Student: The target is an EVE domain-containing protein, with this sequence: MAQYWLFKSEPTTFSIDNLIKSPRQTTCWEGVRNYQARNFMKFMNVGDLGFFYHSNTDPPAIVGIIKVVKAAYPDSFAFDSRSRYFDPRSAPDSPRWFLVDVQFVKKFPQALYLDQLRAIKGLEKMELLRKGSRLSIQPVHPEEWQRVLDFVQKNTKPSSTQK

The starting minibinder is: MSSVVDEILRDIEEALREKPDVTEEDRRAFEEFKRELSKYSPEERYKYLRIALFAAPSEEAAERVRKELPEDLRKVLYSFAELYRKLYG

Tutor: Every structure and binding outcome here is a prediction from modelled complexes of target and binder, not a measurement.

Student: Is predicted binding better after editing the binder's Val4 to Ser, or not?

Tutor: Not. It's worse. Val4, in the first helix, rests against the target's Lys42 and Phe43, whereas serine only grazes Lys42. A small polar side chain probably leaves that greasy surface uncovered. The starting design remains the running best.

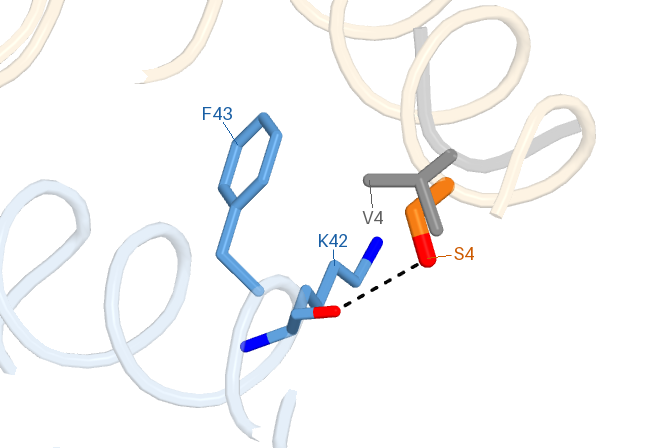
Val4 to Ser near target Lys42 and Phe43, with the old side chain gray, the new one orange and target residues blue. Only one of the repeated predictions is pictured each time, with dashes for its possible hydrogen bonds; a bond that most other predictions lack is treated as absent in the text.

Student: Is binding gained or reduced with Arg64 to Tyr?

Tutor: Neither; it's predicted to be about unchanged. Arg64, in the fourth helix, lies against the target's Lys125 and Glu144 and forms a salt bridge with the latter. Tyrosine keeps both neighbors, hydrogen-bonds to Glu144 and adds contact with target His141, which may offset the lost charge pair. Arg64 stays.

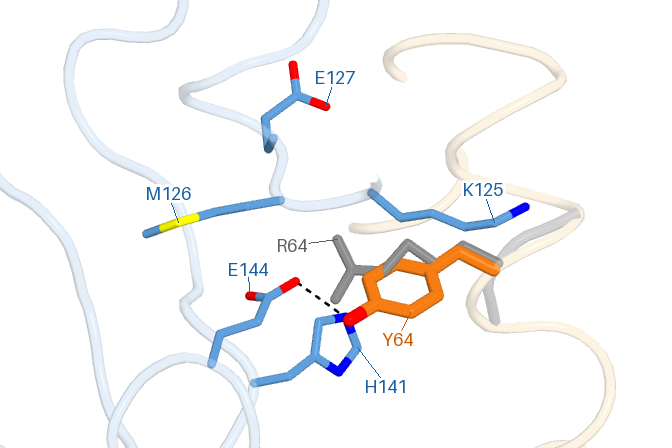
Arg64 to Tyr with target Lys125, Met126, Glu127, His141 and Glu144.

Student: With Glu7 to Arg, does the binder become less sticky toward the target?

Tutor: Yes, far less sticky in the prediction. Glu7, in the first helix, forms a salt bridge with the target's Lys42. Arginine puts a positive charge beside that lysine, presumably turning attraction into repulsion. Glu7 stays.

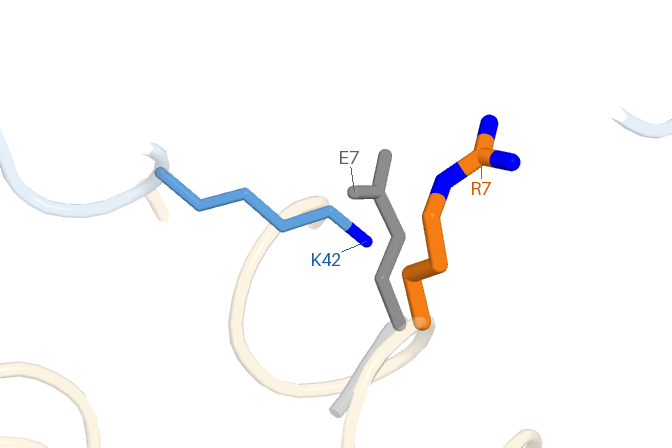
Glu7 to Arg beside target Lys42.

Student: How would binding shift if the binder took on Tyr88 to Leu?

Tutor: It's expected to weaken. Tyr88, in the fifth helix, leans on the target's Tyr35, while leucine merely brushes that residue and its neighbors Asn34 and Gln36. Leucine is hydrophobic, but seems to lack the ring's reach and broad face. The edit is dropped.

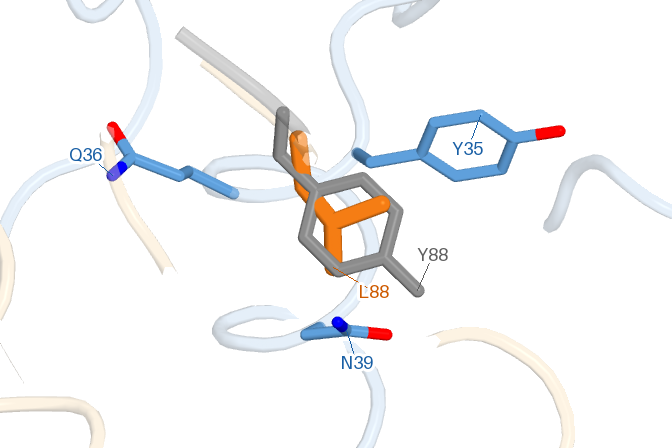
Tyr88 to Leu with target Tyr35, Gln36 and Asn39.

Student: Is Phe54 to Glu likely to hurt the interaction?

Tutor: No, it's predicted to help. Phe54, in the third helix, sits against the target's Trp5, Phe40 and Pro139. Glutamate gives up Trp5, keeps the other two and hydrogen-bonds to target His141. Elsewhere, binder Tyr46 gains hydrogen bonds to target Gln3 and Asn45, and the backbone of binder Leu53 gains one to target Gln36, though binder Pro57 slips off target Leu135. The site looks hydrophobic, yet a polar partner at its edge apparently rewards an acid. This variant becomes the running best.

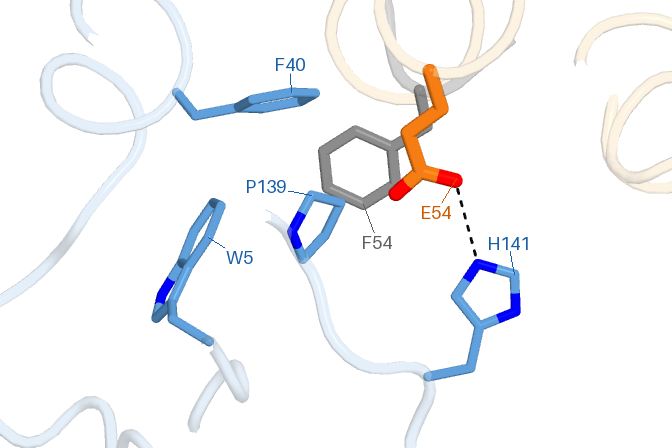
Phe54 to Glu with target Trp5, Phe40, Pro139 and His141.

Student: Tell me whether Ile8 to Val affects how the binder binds.

Tutor: It doesn't appear to, in the model. Ile8, in the first helix, touches the target's Asn39 and Phe43; the shorter valine keeps only Phe43. Binder Arg64 gains a hydrogen bond to target His141, while binder Leu53 and Tyr84 lose theirs to target Gln36. The slight trim seems tolerable, but Ile8 stays.

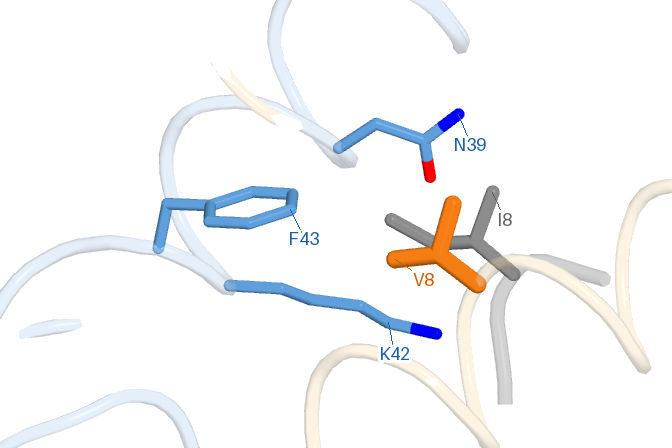
Ile8 to Val with target Asn39, Lys42 and Phe43.

Student: Is binding better after Arg50 to Leu, or not?

Tutor: Better, yes, as predicted by the modelled complex. Arg50, in the third helix, hydrogen-bonds to the target's Gln3 and lies against its Trp5 and Phe43. Leucine loses that bond but nestles among target Trp5, Phe40 and Phe43. Binder Glu54 also shifts its packing from Phe40 to His141. This aromatic cluster probably prefers a well-fitting nonpolar side chain to a charged one. Leu50 joins Glu54 in the running best.

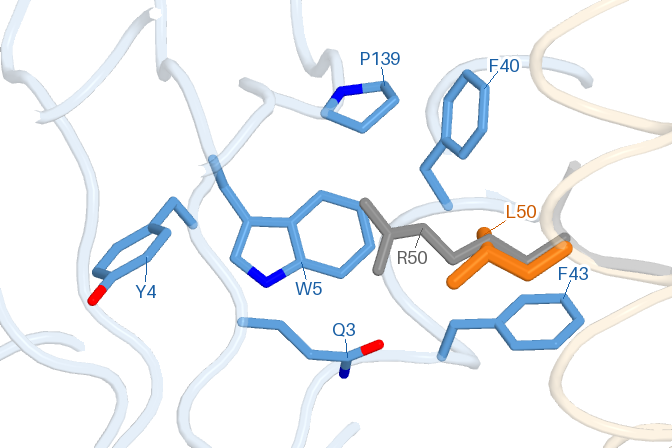
Arg50 to Leu with target Gln3, Tyr4, Trp5, Phe40, Phe43 and Pro139.

Student: Is binding gained or reduced with Leu50 to Ile?

Tutor: Reduced, and by a lot, in the prediction. Isoleucine keeps the target's Phe43 but loses Trp5 and Phe40. It is as large and greasy as leucine, but branches closer to the backbone, so shape is the likely problem. A new salt bridge from binder Asp11 to target Lys42 doesn't compensate. Leu50 stays.

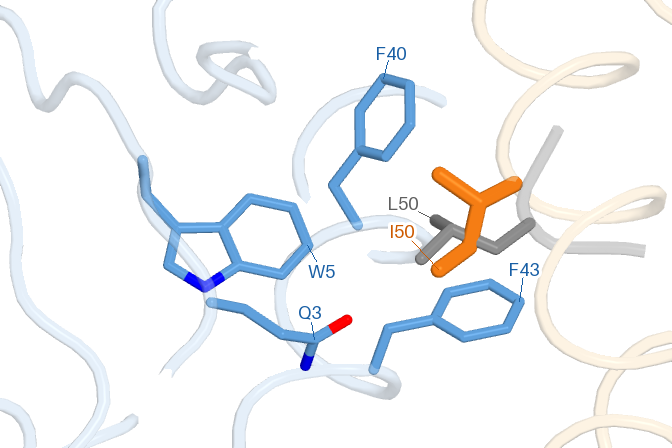
Leu50 to Ile with target Gln3, Trp5, Phe40 and Phe43.

Student: With Leu53 to Ala, does the binder become less sticky?

Tutor: No, it's computed to be about equally sticky. Leu53, in the third helix, touches the target's Phe40 and Phe43, and alanine retains only Phe40. Binder Ile8 regains contact with Phe43, which may cover the loss. The running best keeps Leu53.

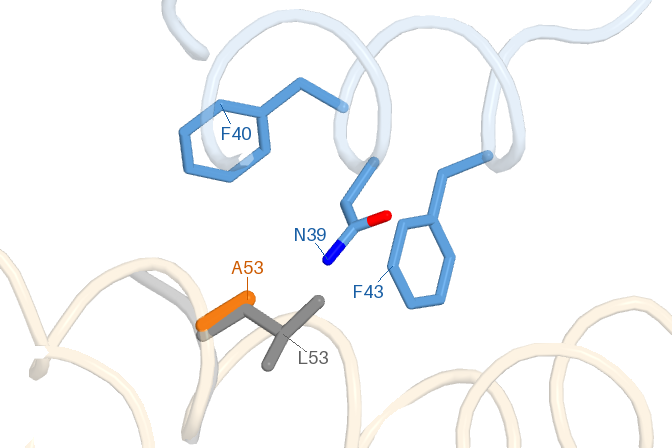
Leu53 to Ala with target Asn39, Phe40 and Phe43.

Student: How would binding shift with Glu60 to Ser?

Tutor: It isn't expected to shift. Glu60, in the fourth helix, only skims the target's Arg130, and serine does the same. Without a salt bridge between them, there is probably little to lose. Glu60 stays.

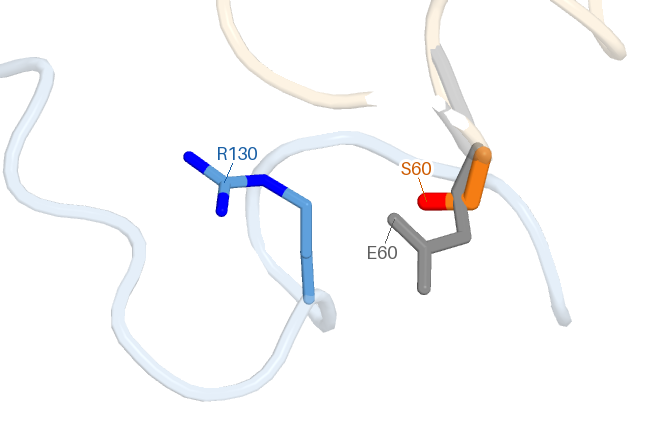
Glu60 to Ser near target Arg130.

Student: Is Leu50 to Glu likely to hurt the interaction?

Tutor: Yes, it's predicted to hurt badly. The variant has no reliable placement on the target, so its contacts can't be read. An acid where leucine meets the target's Trp5, Phe40 and Phe43 would presumably be shielded from water with no charge to pair with. Leu50 stays.

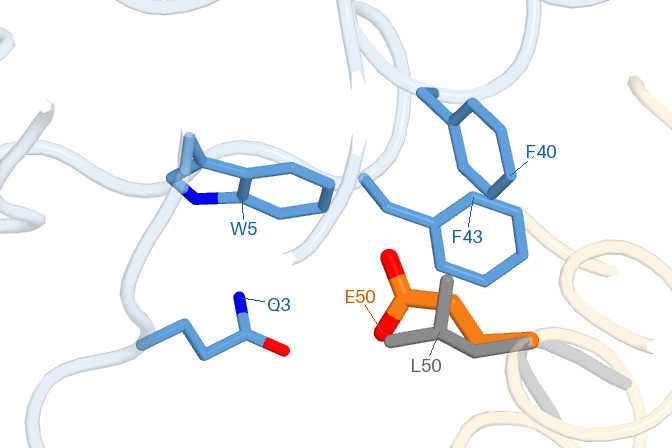
Leu50 to Glu, laid onto the earlier design's pose, with target Gln3, Trp5, Phe40 and Phe43.

Student: Tell me whether Tyr46 to Ser affects binding.

Tutor: It seems to: predicted binding weakens. Tyr46, in the third helix, lies against the target's Phe43 and hydrogen-bonds to that residue's backbone, as well as to target Gln3 and Asn45. Serine makes only a glancing contact with Phe43. It has a hydroxyl too, but apparently needs the ring to carry it within reach. Tyr46 stays.

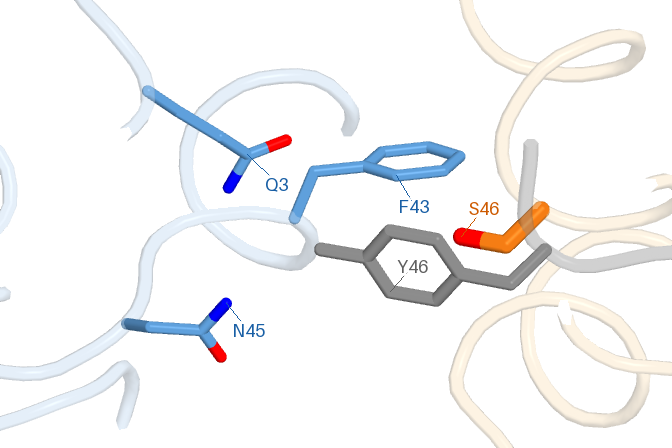
Tyr46 to Ser with target Gln3, Phe43 and Asn45.

Student: Is binding better after Glu54 to Tyr, or not?

Tutor: Not. It's predicted to be far worse. Tyrosine still touches the target's Pro139 and His141, but the hydrogen bond to His141 is gone. Since phenylalanine also lacks that bond and fares worse than glutamate, this spot seems to value the polar pairing over aromatic bulk. Glu54 stays.

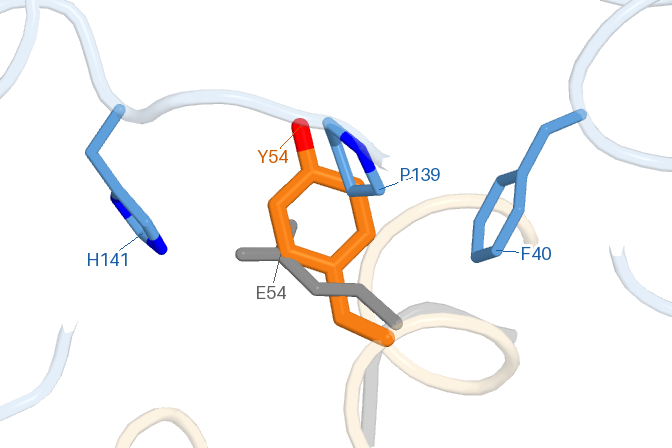
Glu54 to Tyr with target Phe40, Pro139 and His141.

Student: Is binding gained or reduced with Ser58 to Tyr?

Tutor: Reduced, according to the prediction. Ser58, in the loop after the third helix, touches the target's Arg130. Tyrosine keeps that contact and adds hydrogen bonds to target Glu127 and Arg130, while binder Leu53 loses touch with target Phe40. The contacts look richer overall, so they don't explain the decline. Ser58 stays.

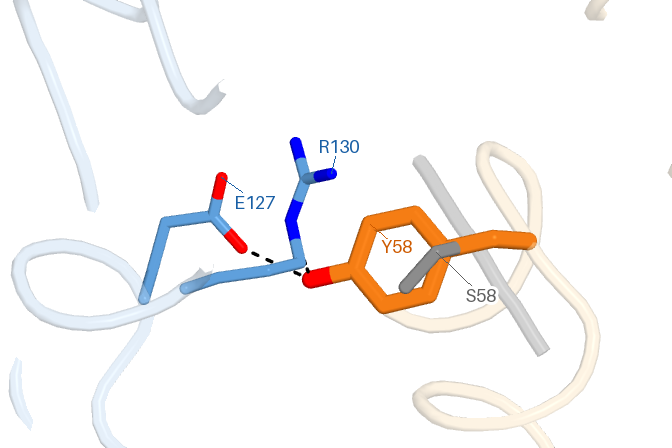
Ser58 to Tyr with target Glu127 and Arg130.

Student: With Asp11 to Val, does the binder become less sticky?

Tutor: Yes, it's predicted to be much less sticky. Asp11, in the first helix, forms a salt bridge with the target's Arg38. Valine cannot, and the model no longer settles on a trustworthy arrangement. That charge pair may help hold the binder in position. Asp11 stays.

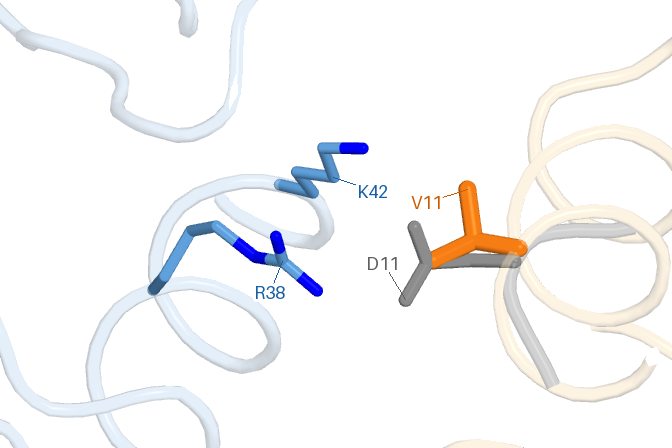
Asp11 to Val, laid onto the earlier design's pose, with target Arg38 and Lys42.

Student: How would binding shift with Asp11 to Glu?

Tutor: It's expected to weaken, though less than with valine. Glutamate preserves the salt bridge to the target's Arg38, so the contacts offer no clear cause. Perhaps the longer, more flexible side chain fits the gap less well. The running best keeps Asp11.

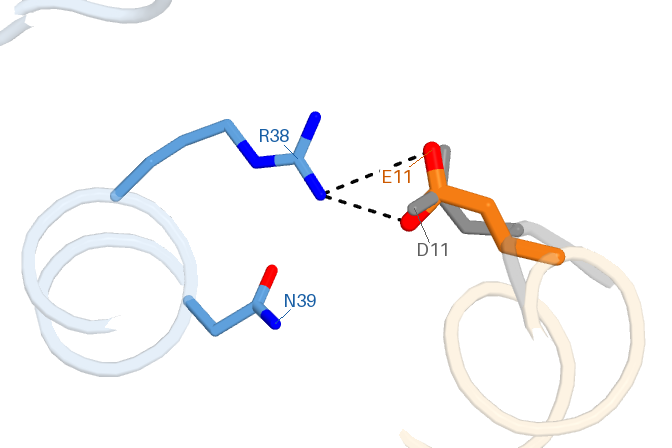
Asp11 to Glu with target Arg38 and Asn39.

Student: Is Pro57 to Leu likely to hurt the interaction?

Tutor: No, the prediction is that it helps. Pro57, at the end of the third helix, has only faint contact with the target's Gln36, Glu127, Arg130 and Leu135. Leucine settles against Glu127 and reaches target Phe40, probably extending the hydrophobic contact around binder Leu50. Leu57 is carried into the running best.

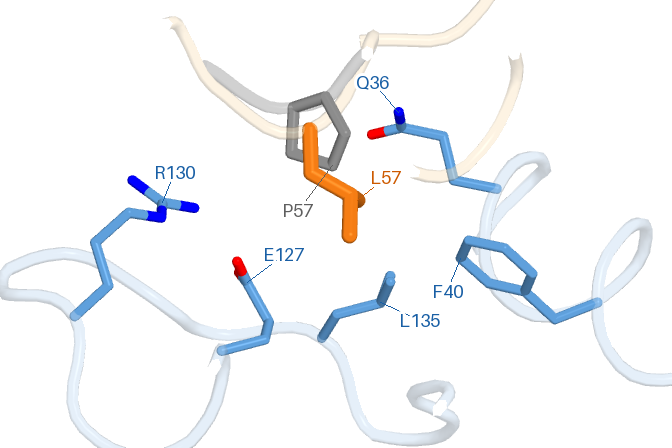
Pro57 to Leu with target Gln36, Phe40, Glu127, Arg130 and Leu135.

Student: Tell me whether Asp11 to His affects binding.

Tutor: It seems to: predicted binding weakens sharply. The salt bridge to the target's Arg38 disappears, and the binder adopts a different pose, with histidine against target Phe43. Together with valine and glutamate, this suggests that both negative charge and short length matter here. Asp11 stays.

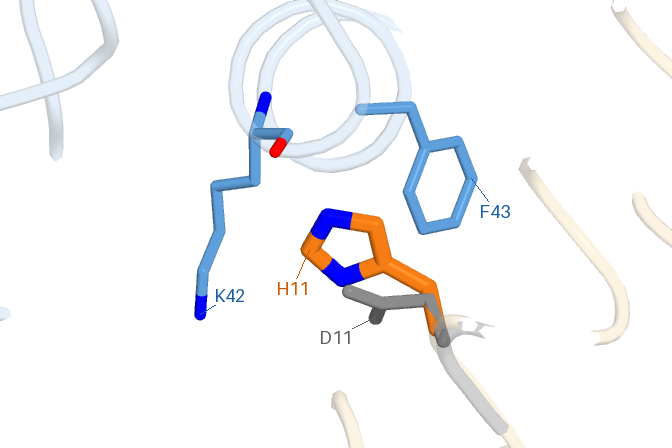
Asp11 to His, with the old binder laid onto the new pose, near target Lys42 and Phe43.

Student: Which design is best overall?

Tutor: The one combining Arg50 to Leu, Phe54 to Glu and Pro57 to Leu, all in the third helix. Its interface is modelled with confidence, and it is predicted to bind far better than the start.

Its sequence is: MSSVVDEILRDIEEALREKPDVTEEDRRAFEEFKRELSKYSPEERYKYLLIALEAALSEEAAERVRKELPEDLRKVLYSFAELYRKLYG

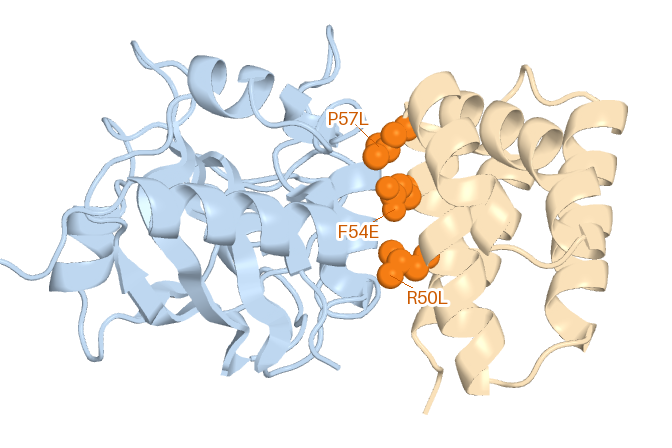
The whole final complex, with the target pale blue, the binder pale orange and side chains that differ from the start as orange spheres.

Student: What does this target want from a binder?

Tutor: The predictions favor well-shaped hydrophobic cover for the target's Trp5, Phe40 and Phe43, surrounded by matched polar partners. On the binder, that means leucine at 50 among those rings, leucine at 57 reaching Phe40, and valine at 4 against Phe43. Tyrosine suits 46, where it combines packing with hydrogen bonds, and 88, where it meets target Tyr35.

They also favor acids at three binder positions: Glu7 for the target's Lys42, Asp11 for its Arg38 and Glu54 for its His141. Binder positions 8, 53, 60 and 64 each tolerate the one substitute tried, without gain.

The predictions argue against positive charge at binder position 7, replacing Asp11 even with glutamate, isoleucine or a charge at 50, aromatic rings at 54 and tyrosine at 58. They likewise disfavor shrinking Val4 or Tyr46 to serine, or trading Tyr88 for leucine.